# Changing a nanobody against a Gamaleyavirus IrrE-like protein

The target is the IrrE N-terminal-like domain-containing protein from Gamaleyavirus.

Target sequence: MKLNTSPYPVQLEVVHDWSTFSKKYKKAKGIEPEDGSKGITSLLPNGSVLIYAKDNDPITLVHELNHFCIYTFGLIGLPINDESSEAYCYYMDSLLNQVLKYEP

Starting nanobody, numbered sequentially along the chain: QVQLVESGGGLVQAGGSLRLSCAASGFTSDIYWMRWYRQAPGKEREWVAAILNTSGTTYYADSVKGRFTISRDNAKNTVYLQMNSLKPEDTAVYYCNVLEVGGSLRLRDYWGQGTQVTVSA

Modelled complex:
Amino acid sequence: MKLNTSPYPVQLEVVHDWSTFSKKYKKAKGIEPEDGSKGITSLLPNGSVLIYAKDNDPITLVHELNHFCIYTFGLIGLPINDESSEAYCYYMDSLLNQVLKYEP
Amino acid sequence: QVQLVESGGGLVQAGGSLRLSCAASGFTSDIYWMRWYRQAPGKEREWVAAILNTSGTTYYADSVKGRFTISRDNAKNTVYLQMNSLKPEDTAVYYCNVLEVGGSLRLRDYWGQGTQVTVSA
Repeated sequence: MKLNTSPYPVQLEVVHDWSTFSKKYKKAKGIEPEDGSKGITSLLPNGSVLIYAKDNDPITLVHELNHFCIYTFGLIGLPINDESSEAYCYYMDSLLNQVLKYEP
Repeated sequence: QVQLVESGGGLVQAGGSLRLSCAASGFTSDIYWMRWYRQAPGKEREWVAAILNTSGTTYYADSVKGRFTISRDNAKNTVYLQMNSLKPEDTAVYYCNVLEVGGSLRLRDYWGQGTQVTVSA
């Protein structure tokens, strides 16, 4: 599923099955993805990020989404520190809730 | 070794234009951002603009949006910053930066030496 990444500009898609992930990855990168992790986060040539989180496992999903959030803040010069911690935490909450939205 | 060489800085009157260049070499990653930062005296270094080497996707800080344009020439591995409608508050040392993006979005920064831009009233 494509996530709403507002207010930050980086596009994000999260997929929960290997077959869908490998197909999208190959279409974008022209090569097969490396086998067989529970979670993968990859920057695609078009500038979007593709996440694989097997079966939307909550621990895997949190892990991969943190890669995305850290990357996004780093790309646009947003610090990660005590003063920005609430912005980071709310952004992570927003992304996680979009994937798990029917289970508050 | 990653090498970043900035040029094009100088003195310009307010309302004028200037074009910065950064020649880049030595990257091992297929995907990386080329960026401009700036640092005014007594202030923290701030991000200005970014361009992705693959798609040419661009992002700008709000303070420069509509006035500055980042662009690239892949054949020369060069990034440019076209600065229009310059203001005295744009006075800073401008730094070229490369952000290499590895597996799991691991980030590695490389910095140039900086080029001075001075905008007189």

All structures and binding outcomes here are computed predictions, not measurements.

## 1. Thr54Tyr

What happens when Thr54, in the binder's CDR2, becomes a bulky tyrosine?

Thr54Tyr underperforms the starting design in silico, so the start remains the running best. Threonine rests against the target's loop residue Pro45 and hydrogen-bonds to its backbone. Tyrosine keeps the packing but loses the bond, probably because its hydroxyl sits much farther from the main chain.

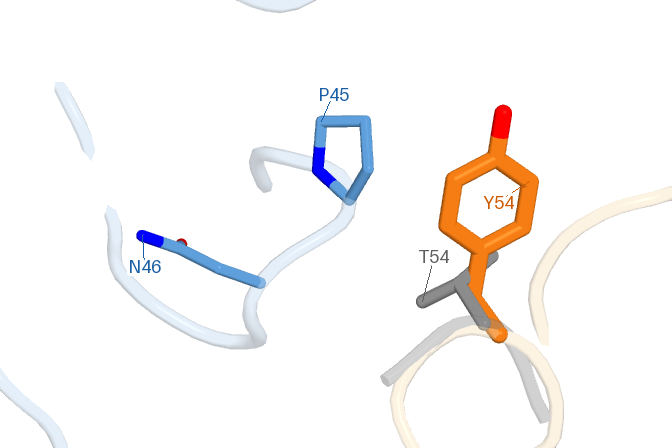
Thr54Tyr beside target Pro45 and Asn46, with the old side chain gray, the new one orange and target residues blue. Throughout, dashed lines are the polar contacts of just the one model drawn; a bond that most other predictions lack is treated as absent in the text.

## 2. Val101Met

How does a longer, flexible methionine fare in place of the binder's Val101, in CDR3?

Val101Met falls far below the running best in silico. Valine lies against the target's Leu43, on a strand, and Tyr71, on a helix. The mutant cannot be placed reliably on the target, so its contacts are unknown. One plausible reading is that this spot has room only for a compact side chain.

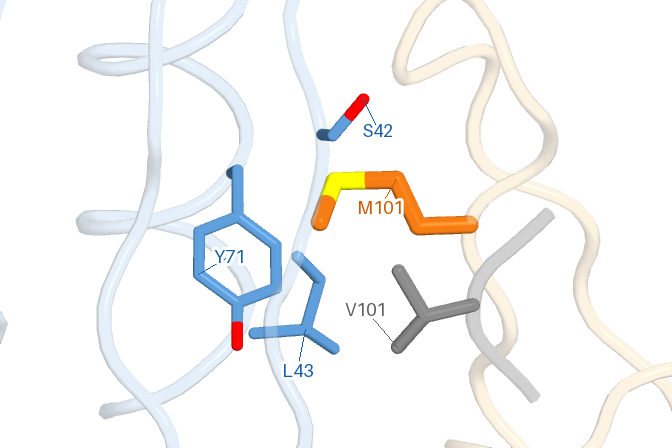
Val101Met with target Ser42, Leu43 and Tyr71.

## 3. Leu105Arg

What follows from putting a positive charge at the binder's CDR3 position 105?

In silico, Leu105Arg underperforms by a wide margin. Leucine covers a largely nonpolar patch formed by target Thr41, Leu43, Val49 and Tyr71. No trustworthy arrangement emerges with arginine, whose charged tip would probably have to shed water here without finding an acidic partner.

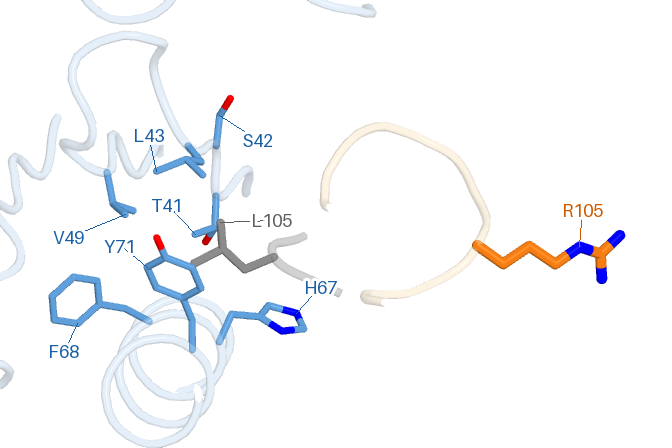
Leu105Arg, laid onto the earlier design's pose, with target Thr41, Leu43, Val49 and Tyr71 among the residues drawn.

## 4. Ser104Thr

Threonine is serine with an extra methyl group. What does that addition do at the binder's Ser104, in CDR3?

Ser104Thr underperforms the running best in silico. Serine sits against the target's helical His67 and hydrogen-bonds to it through the binder's own backbone. The mutant's placement is uncertain, but branching so near the main chain might disturb the loop shape that this bond needs.

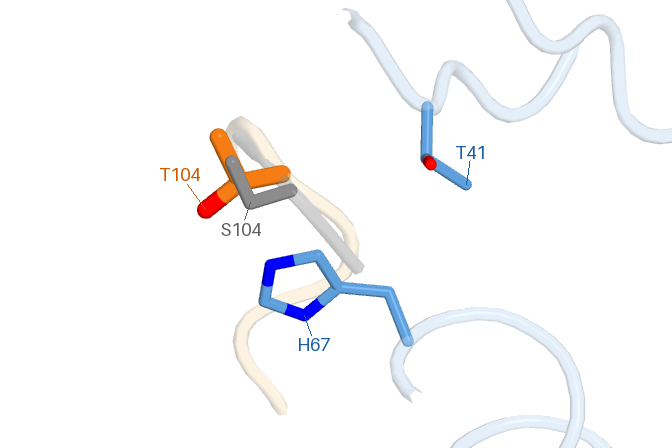
Ser104Thr near target Thr41 and His67.

## 5. Tyr59Trp

How does the binder respond to a larger aromatic ring system at Tyr59, in CDR2?

The Tyr59Trp mutant underperforms in silico. Tyrosine contacts target Pro9 and Leu75 and hydrogen-bonds to the Pro9 backbone. Tryptophan still meets both residues and reaches target Ile76 as well, but the bond is gone. The added surface apparently does not make up for tyrosine's particular shape or its hydroxyl.

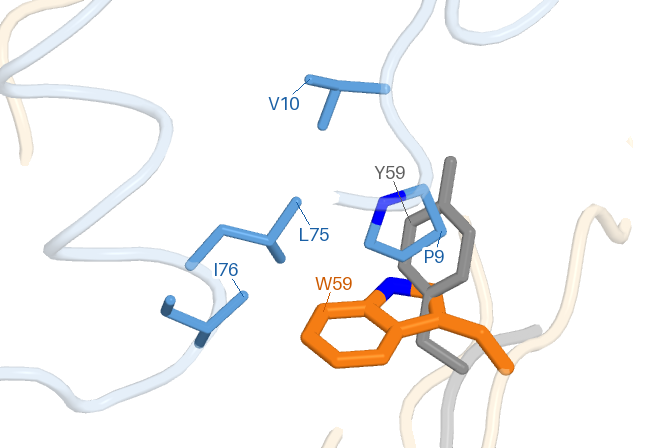
Tyr59Trp with target Pro9, Val10, Leu75 and Ile76.

## 6. Val101Leu

Leucine is branched and nonpolar like valine, but one carbon larger. How does it do at binder position 101?

Val101Leu underperforms heavily in silico. Where valine fits against target Leu43 and Tyr71, leucine yields no dependable model of the complex. Since both leucine and methionine are hydrophobic, the likely requirement is valine's size and shape as well as its nonpolar character.

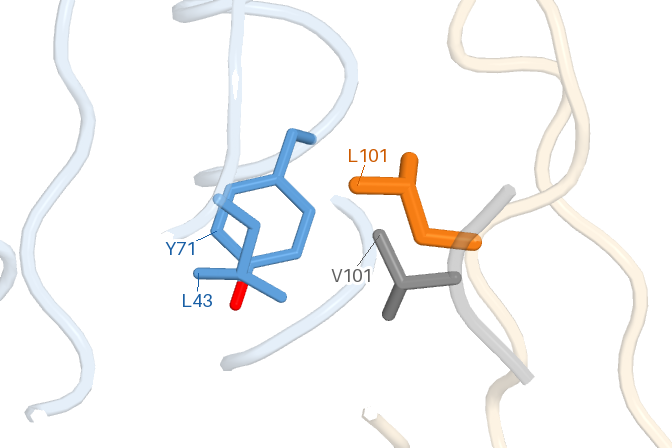
Val101Leu beside target Leu43 and Tyr71.

## 7. Ile31Asp

What comes of trading the binder's hydrophobic Ile31, in CDR1, for an acidic aspartate?

Ile31Asp outperforms the start in silico and becomes the running best. Isoleucine leans on target Leu43 and Pro45, whereas aspartate only grazes Leu43 and Lys29. Packing therefore does not explain the gain. Attraction to the positively charged lysine may, along with aspartate's greater ease in water.

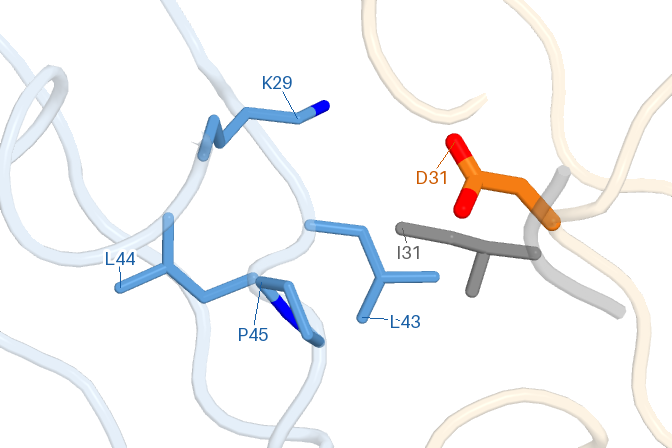
Ile31Asp with target Lys29, Leu43, Leu44 and Pro45.

## 8. Trp33Gln

Glutamine, like tryptophan, can donate a hydrogen bond. What happens when it replaces the binder's Trp33, in CDR1?

Trp33Gln greatly underperforms the new running best in silico. Tryptophan hydrogen-bonds to target Tyr71 and lies against Leu75, both helical residues. The mutant's position on the target is unresolved. A flexible amide probably cannot stand in for a broad, rigid ring that both packs and holds its donor in place.

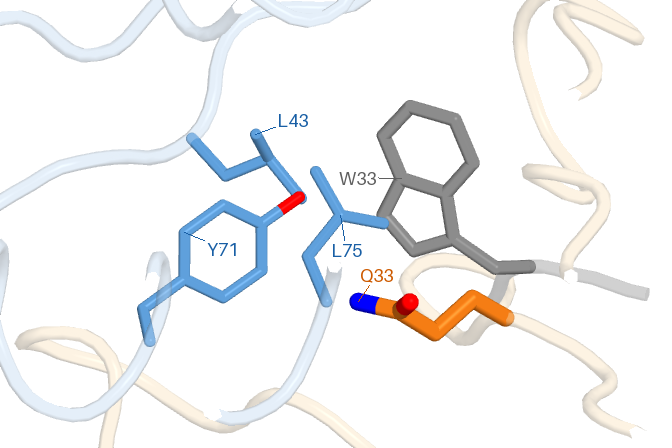
Trp33Gln with target Leu43, Tyr71 and Leu75.

## 9. Thr54Ser

What is the effect of removing the methyl group from the binder's Thr54 while keeping its hydroxyl?

With Thr54Ser, the design underperforms in silico. Serine preserves the hydrogen bond to the backbone of target Pro45 but gives up the packing against that residue. This mirrors tyrosine, which keeps the packing and loses the bond. Together they suggest that threonine suits the position because it does both jobs.

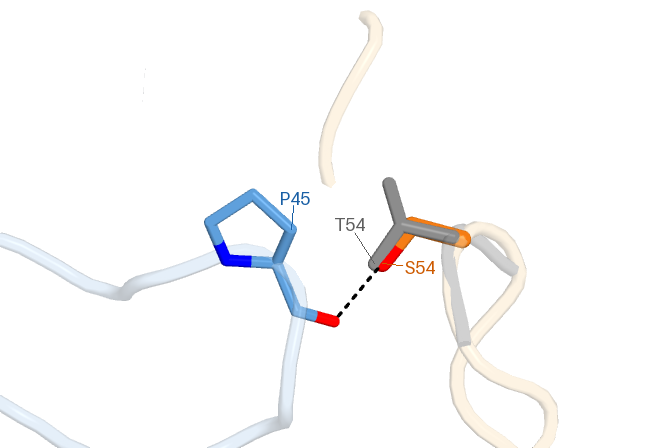
Thr54Ser next to target Pro45.

## 10. Leu107Met

How does an unbranched methionine compare with the binder's Leu107, in CDR3?

Leu107Met outperforms in silico and joins Ile31Asp in the running best. Just before this change, leucine contacts Tyr71 and Gly74 on the target's helix. Methionine keeps those and extends to Ile70. Its longer, more pliable chain seems to follow the helix surface farther, although the same residue is poorly tolerated at binder position 101.

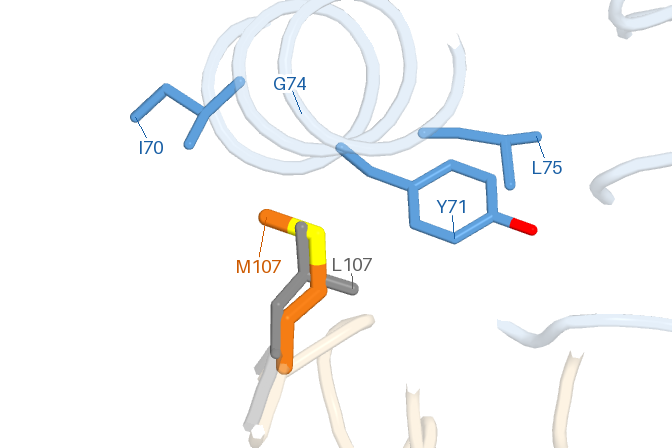
Leu107Met with target Ile70, Tyr71, Gly74 and Leu75.

## 11. Leu99Ile

Isoleucine has leucine's atoms with the branch moved. What does that do at the binder's Leu99, in CDR3?

Leu99Ile underperforms the running best in silico. Leucine nestles against target Leu75, while isoleucine merely brushes Gly74. The binder's Met107 also loses its contact with target Ile70. Branching closer to the backbone may both spoil the local fit and shift another part of CDR3.

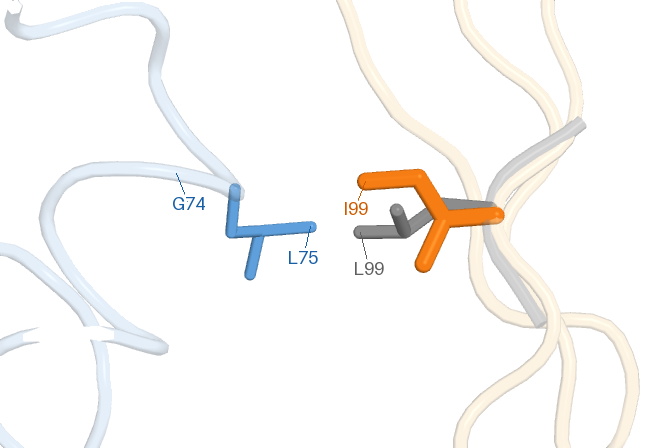
Leu99Ile near target Gly74 and Leu75.

## 12. Tyr59Pro

What happens when proline's small ring takes the place of the binder's Tyr59?

In silico, Tyr59Pro underperforms. In the running best, tyrosine spans target Pro9 and Leu75, though its earlier hydrogen bond no longer appears. Proline reaches only Pro9. Losing Leu75 is a likely cost, and proline's restricted backbone may add to it.

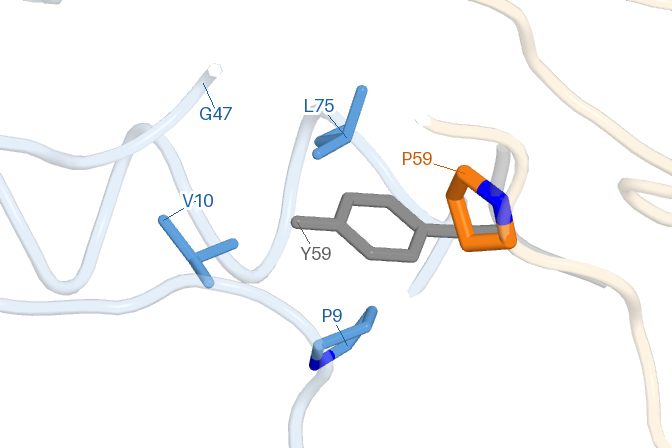
Tyr59Pro with target Pro9, Val10, Gly47 and Leu75.

## 13. Ser55Phe

How does a large phenylalanine fare in place of the binder's small Ser55, in CDR2?

Ser55Phe roughly ties with the running best in silico and is not carried forward. Serine hydrogen-bonds to the backbone of target Pro45 and touches Asn46. Phenylalanine bonds to Pro45 backbone to backbone and rests on both residues, while the binder's Tyr59 gains contact with target Val10. The site evidently accepts bulk, but the added contacts bring no clear predicted benefit.

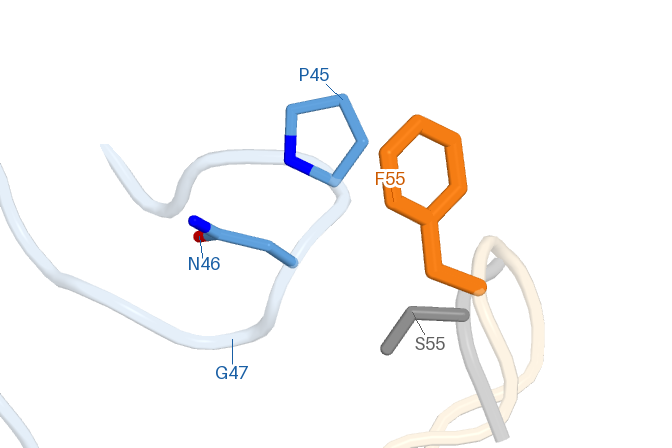
Ser55Phe beside target Pro45, Asn46 and Gly47.

## 14. Trp33Leu

What results from a purely nonpolar leucine at the binder's Trp33?

Trp33Leu underperforms severely in silico. Leucine still meets target Leu75 but cannot hydrogen-bond to Tyr71. Elsewhere, the binder's Ser55 and Thr57 lose their bonds to the backbones of target Pro45 and Asn46, and its Leu99 comes away from Leu75. A new main-chain hydrogen bond between binder Ser104 and target Thr41 does not compensate. Such scattered effects suggest that tryptophan helps seat the whole interface.

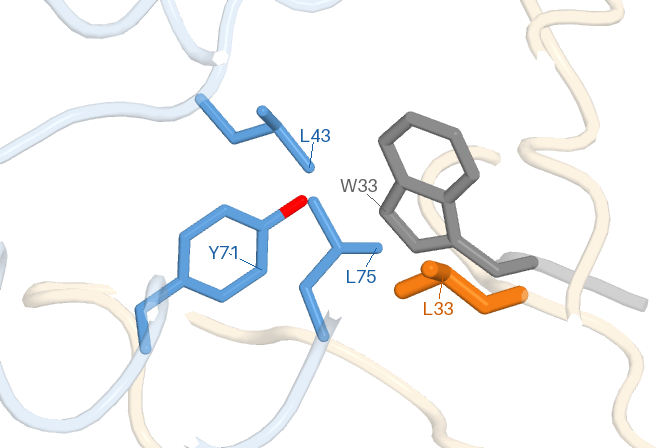
Trp33Leu with target Leu43, Tyr71 and Leu75.

## 15. Asp109Asn

What does neutralizing the binder's Asp109, in CDR3, to asparagine do?

Asp109Asn outperforms in silico, and the running best now carries it along with Ile31Asp and Leu107Met. Neither aspartate nor asparagine makes lasting contact with the target, so the contacts do not explain the gain. An indirect effect on loop shape or overall charge is possible.

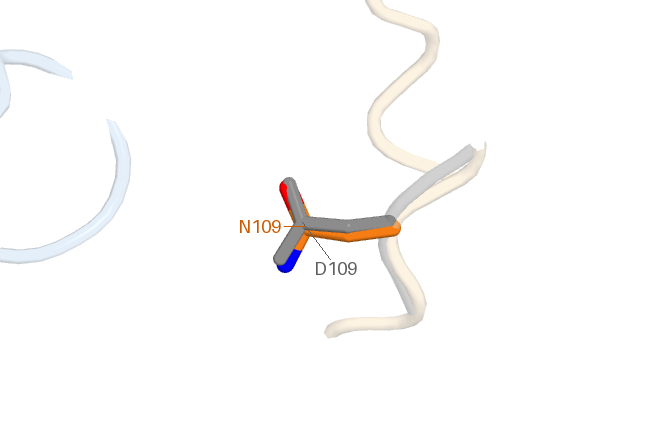
Asp109Asn, with no target residue close enough to be drawn.

## 16. Tyr59Asn

How does a short, polar asparagine do at the binder's Tyr59?

Tyr59Asn underperforms the running best in silico. Like proline, asparagine keeps target Pro9 and loses Leu75. The binder's framework residue Trp47 also parts from target Gly77. Because tryptophan reaches Leu75 and still trails, the position seems to favor tyrosine's specific fit over reach alone.

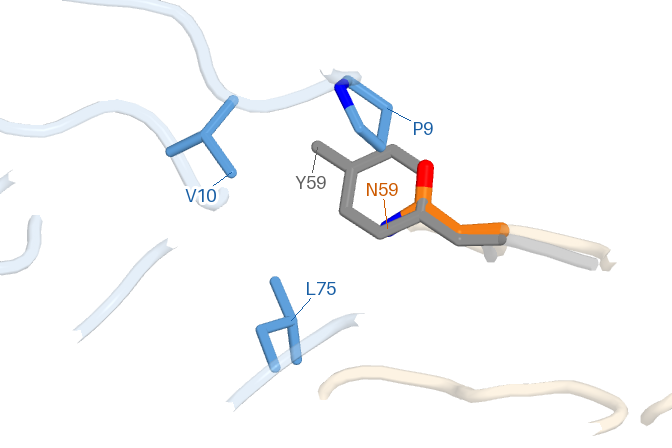
Tyr59Asn with target Pro9, Val10 and Leu75.

## 17. Trp33Lys

Lysine offers a long carbon chain tipped with a charged hydrogen-bond donor. How does it fare at the binder's Trp33?

Trp33Lys lands far behind the running best in silico. The modelled complex is too uncertain to show what replaces tryptophan's bond to target Tyr71 and its contact with Leu75. Lysine, glutamine and leucine differ in chemistry, yet all lack the indole ring, which is probably their shared problem.

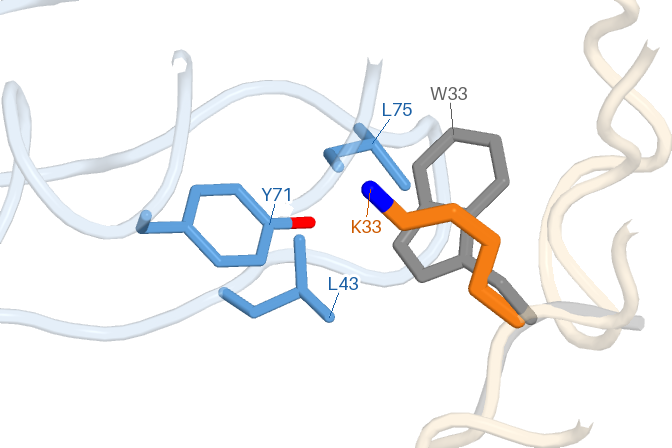
Trp33Lys, laid onto the earlier design's pose, with target Leu43, Tyr71 and Leu75.

## 18. Val101Arg

What happens when the binder's Val101 becomes a long, charged arginine?

Val101Arg underperforms sharply in silico, leaving the running best unchanged. Valine sits against target Leu43 and Tyr71, while the mutant has no reliable placement. Charge may hurt, but neutral methionine and leucine also fare very poorly, so excess size is the simplest explanation for all three.

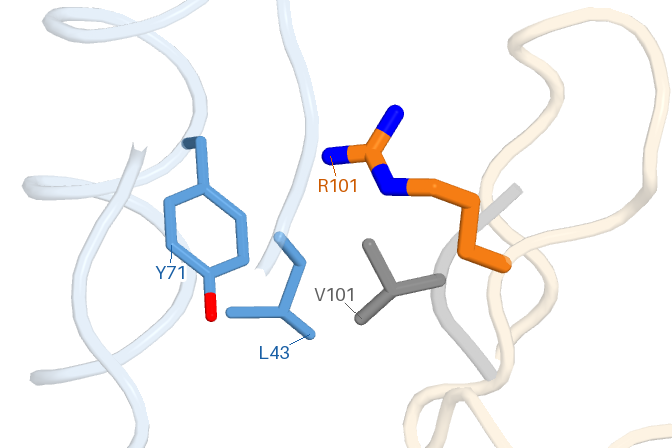
Val101Arg, laid onto the earlier design's pose, with target Leu43 and Tyr71.

## The overall best design

The best design combines Ile31Asp, Leu107Met and Asp109Asn. It far outperforms the start in silico, and its interface is predicted with confidence. In this model the binder's Asp31 forms a salt bridge with target Lys29, which supports an electrostatic reading of that change.

Its sequence: QVQLVESGGGLVQAGGSLRLSCAASGFTSDDYWMRWYRQAPGKEREWVAAILNTSGTTYYADSVKGRFTISRDNAKNTVYLQMNSLKPEDTAVYYCNVLEVGGSLRMRNYWGQGTQVTVSA

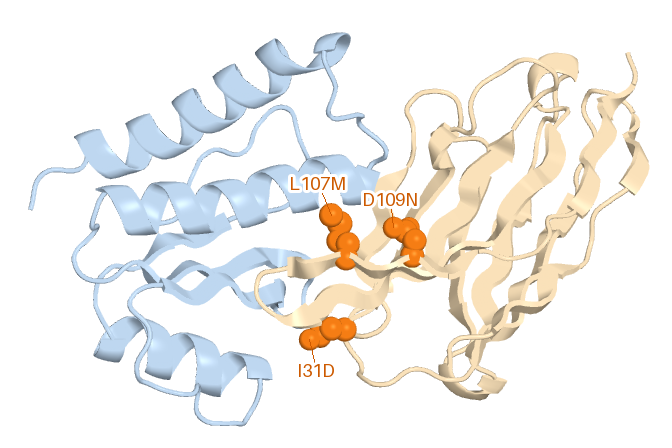
The whole final complex, with the target pale blue, the binder pale orange and the side chains from Ile31Asp, Leu107Met and Asp109Asn as orange spheres.

## What this target wants from a binder

The predictions favor a closely fitted, mostly nonpolar cover over the target's Leu43, Tyr71 and Leu75. Among the binder positions tested, Trp33, Val101 and Leu105 are the most sensitive. They supply, respectively, a large ring that also donates a hydrogen bond, a compact hydrophobic side chain, and an uncharged one that spans the strand surface and Tyr71.

Around this core, the predictions prefer binder Leu99 and Tyr59 against target Leu75, a small Ser104 beside target His67, and Thr54 for both packing and hydrogen bonding at target Pro45. The binder's Arg35 bonds to the backbone of target Gly74 and Leu75, and its Trp47 contacts target Ile76 and Gly77, but neither is tested by a change.

Predicted gains come from aspartate at binder position 31, near target Lys29, and methionine at 107, reaching target Ile70. Asparagine at 109 also helps, for reasons the contacts leave open.

The predictions argue against replacing the binder's Trp33, enlarging Val101 or putting arginine at 105. They also advise caution with seemingly mild changes, since adding, removing or moving a methyl group at positions 104, 54 and 99, respectively, lowers predicted binding. Extra bulk is not enough in itself, as it brings no clear gain at position 55 and a loss at 59.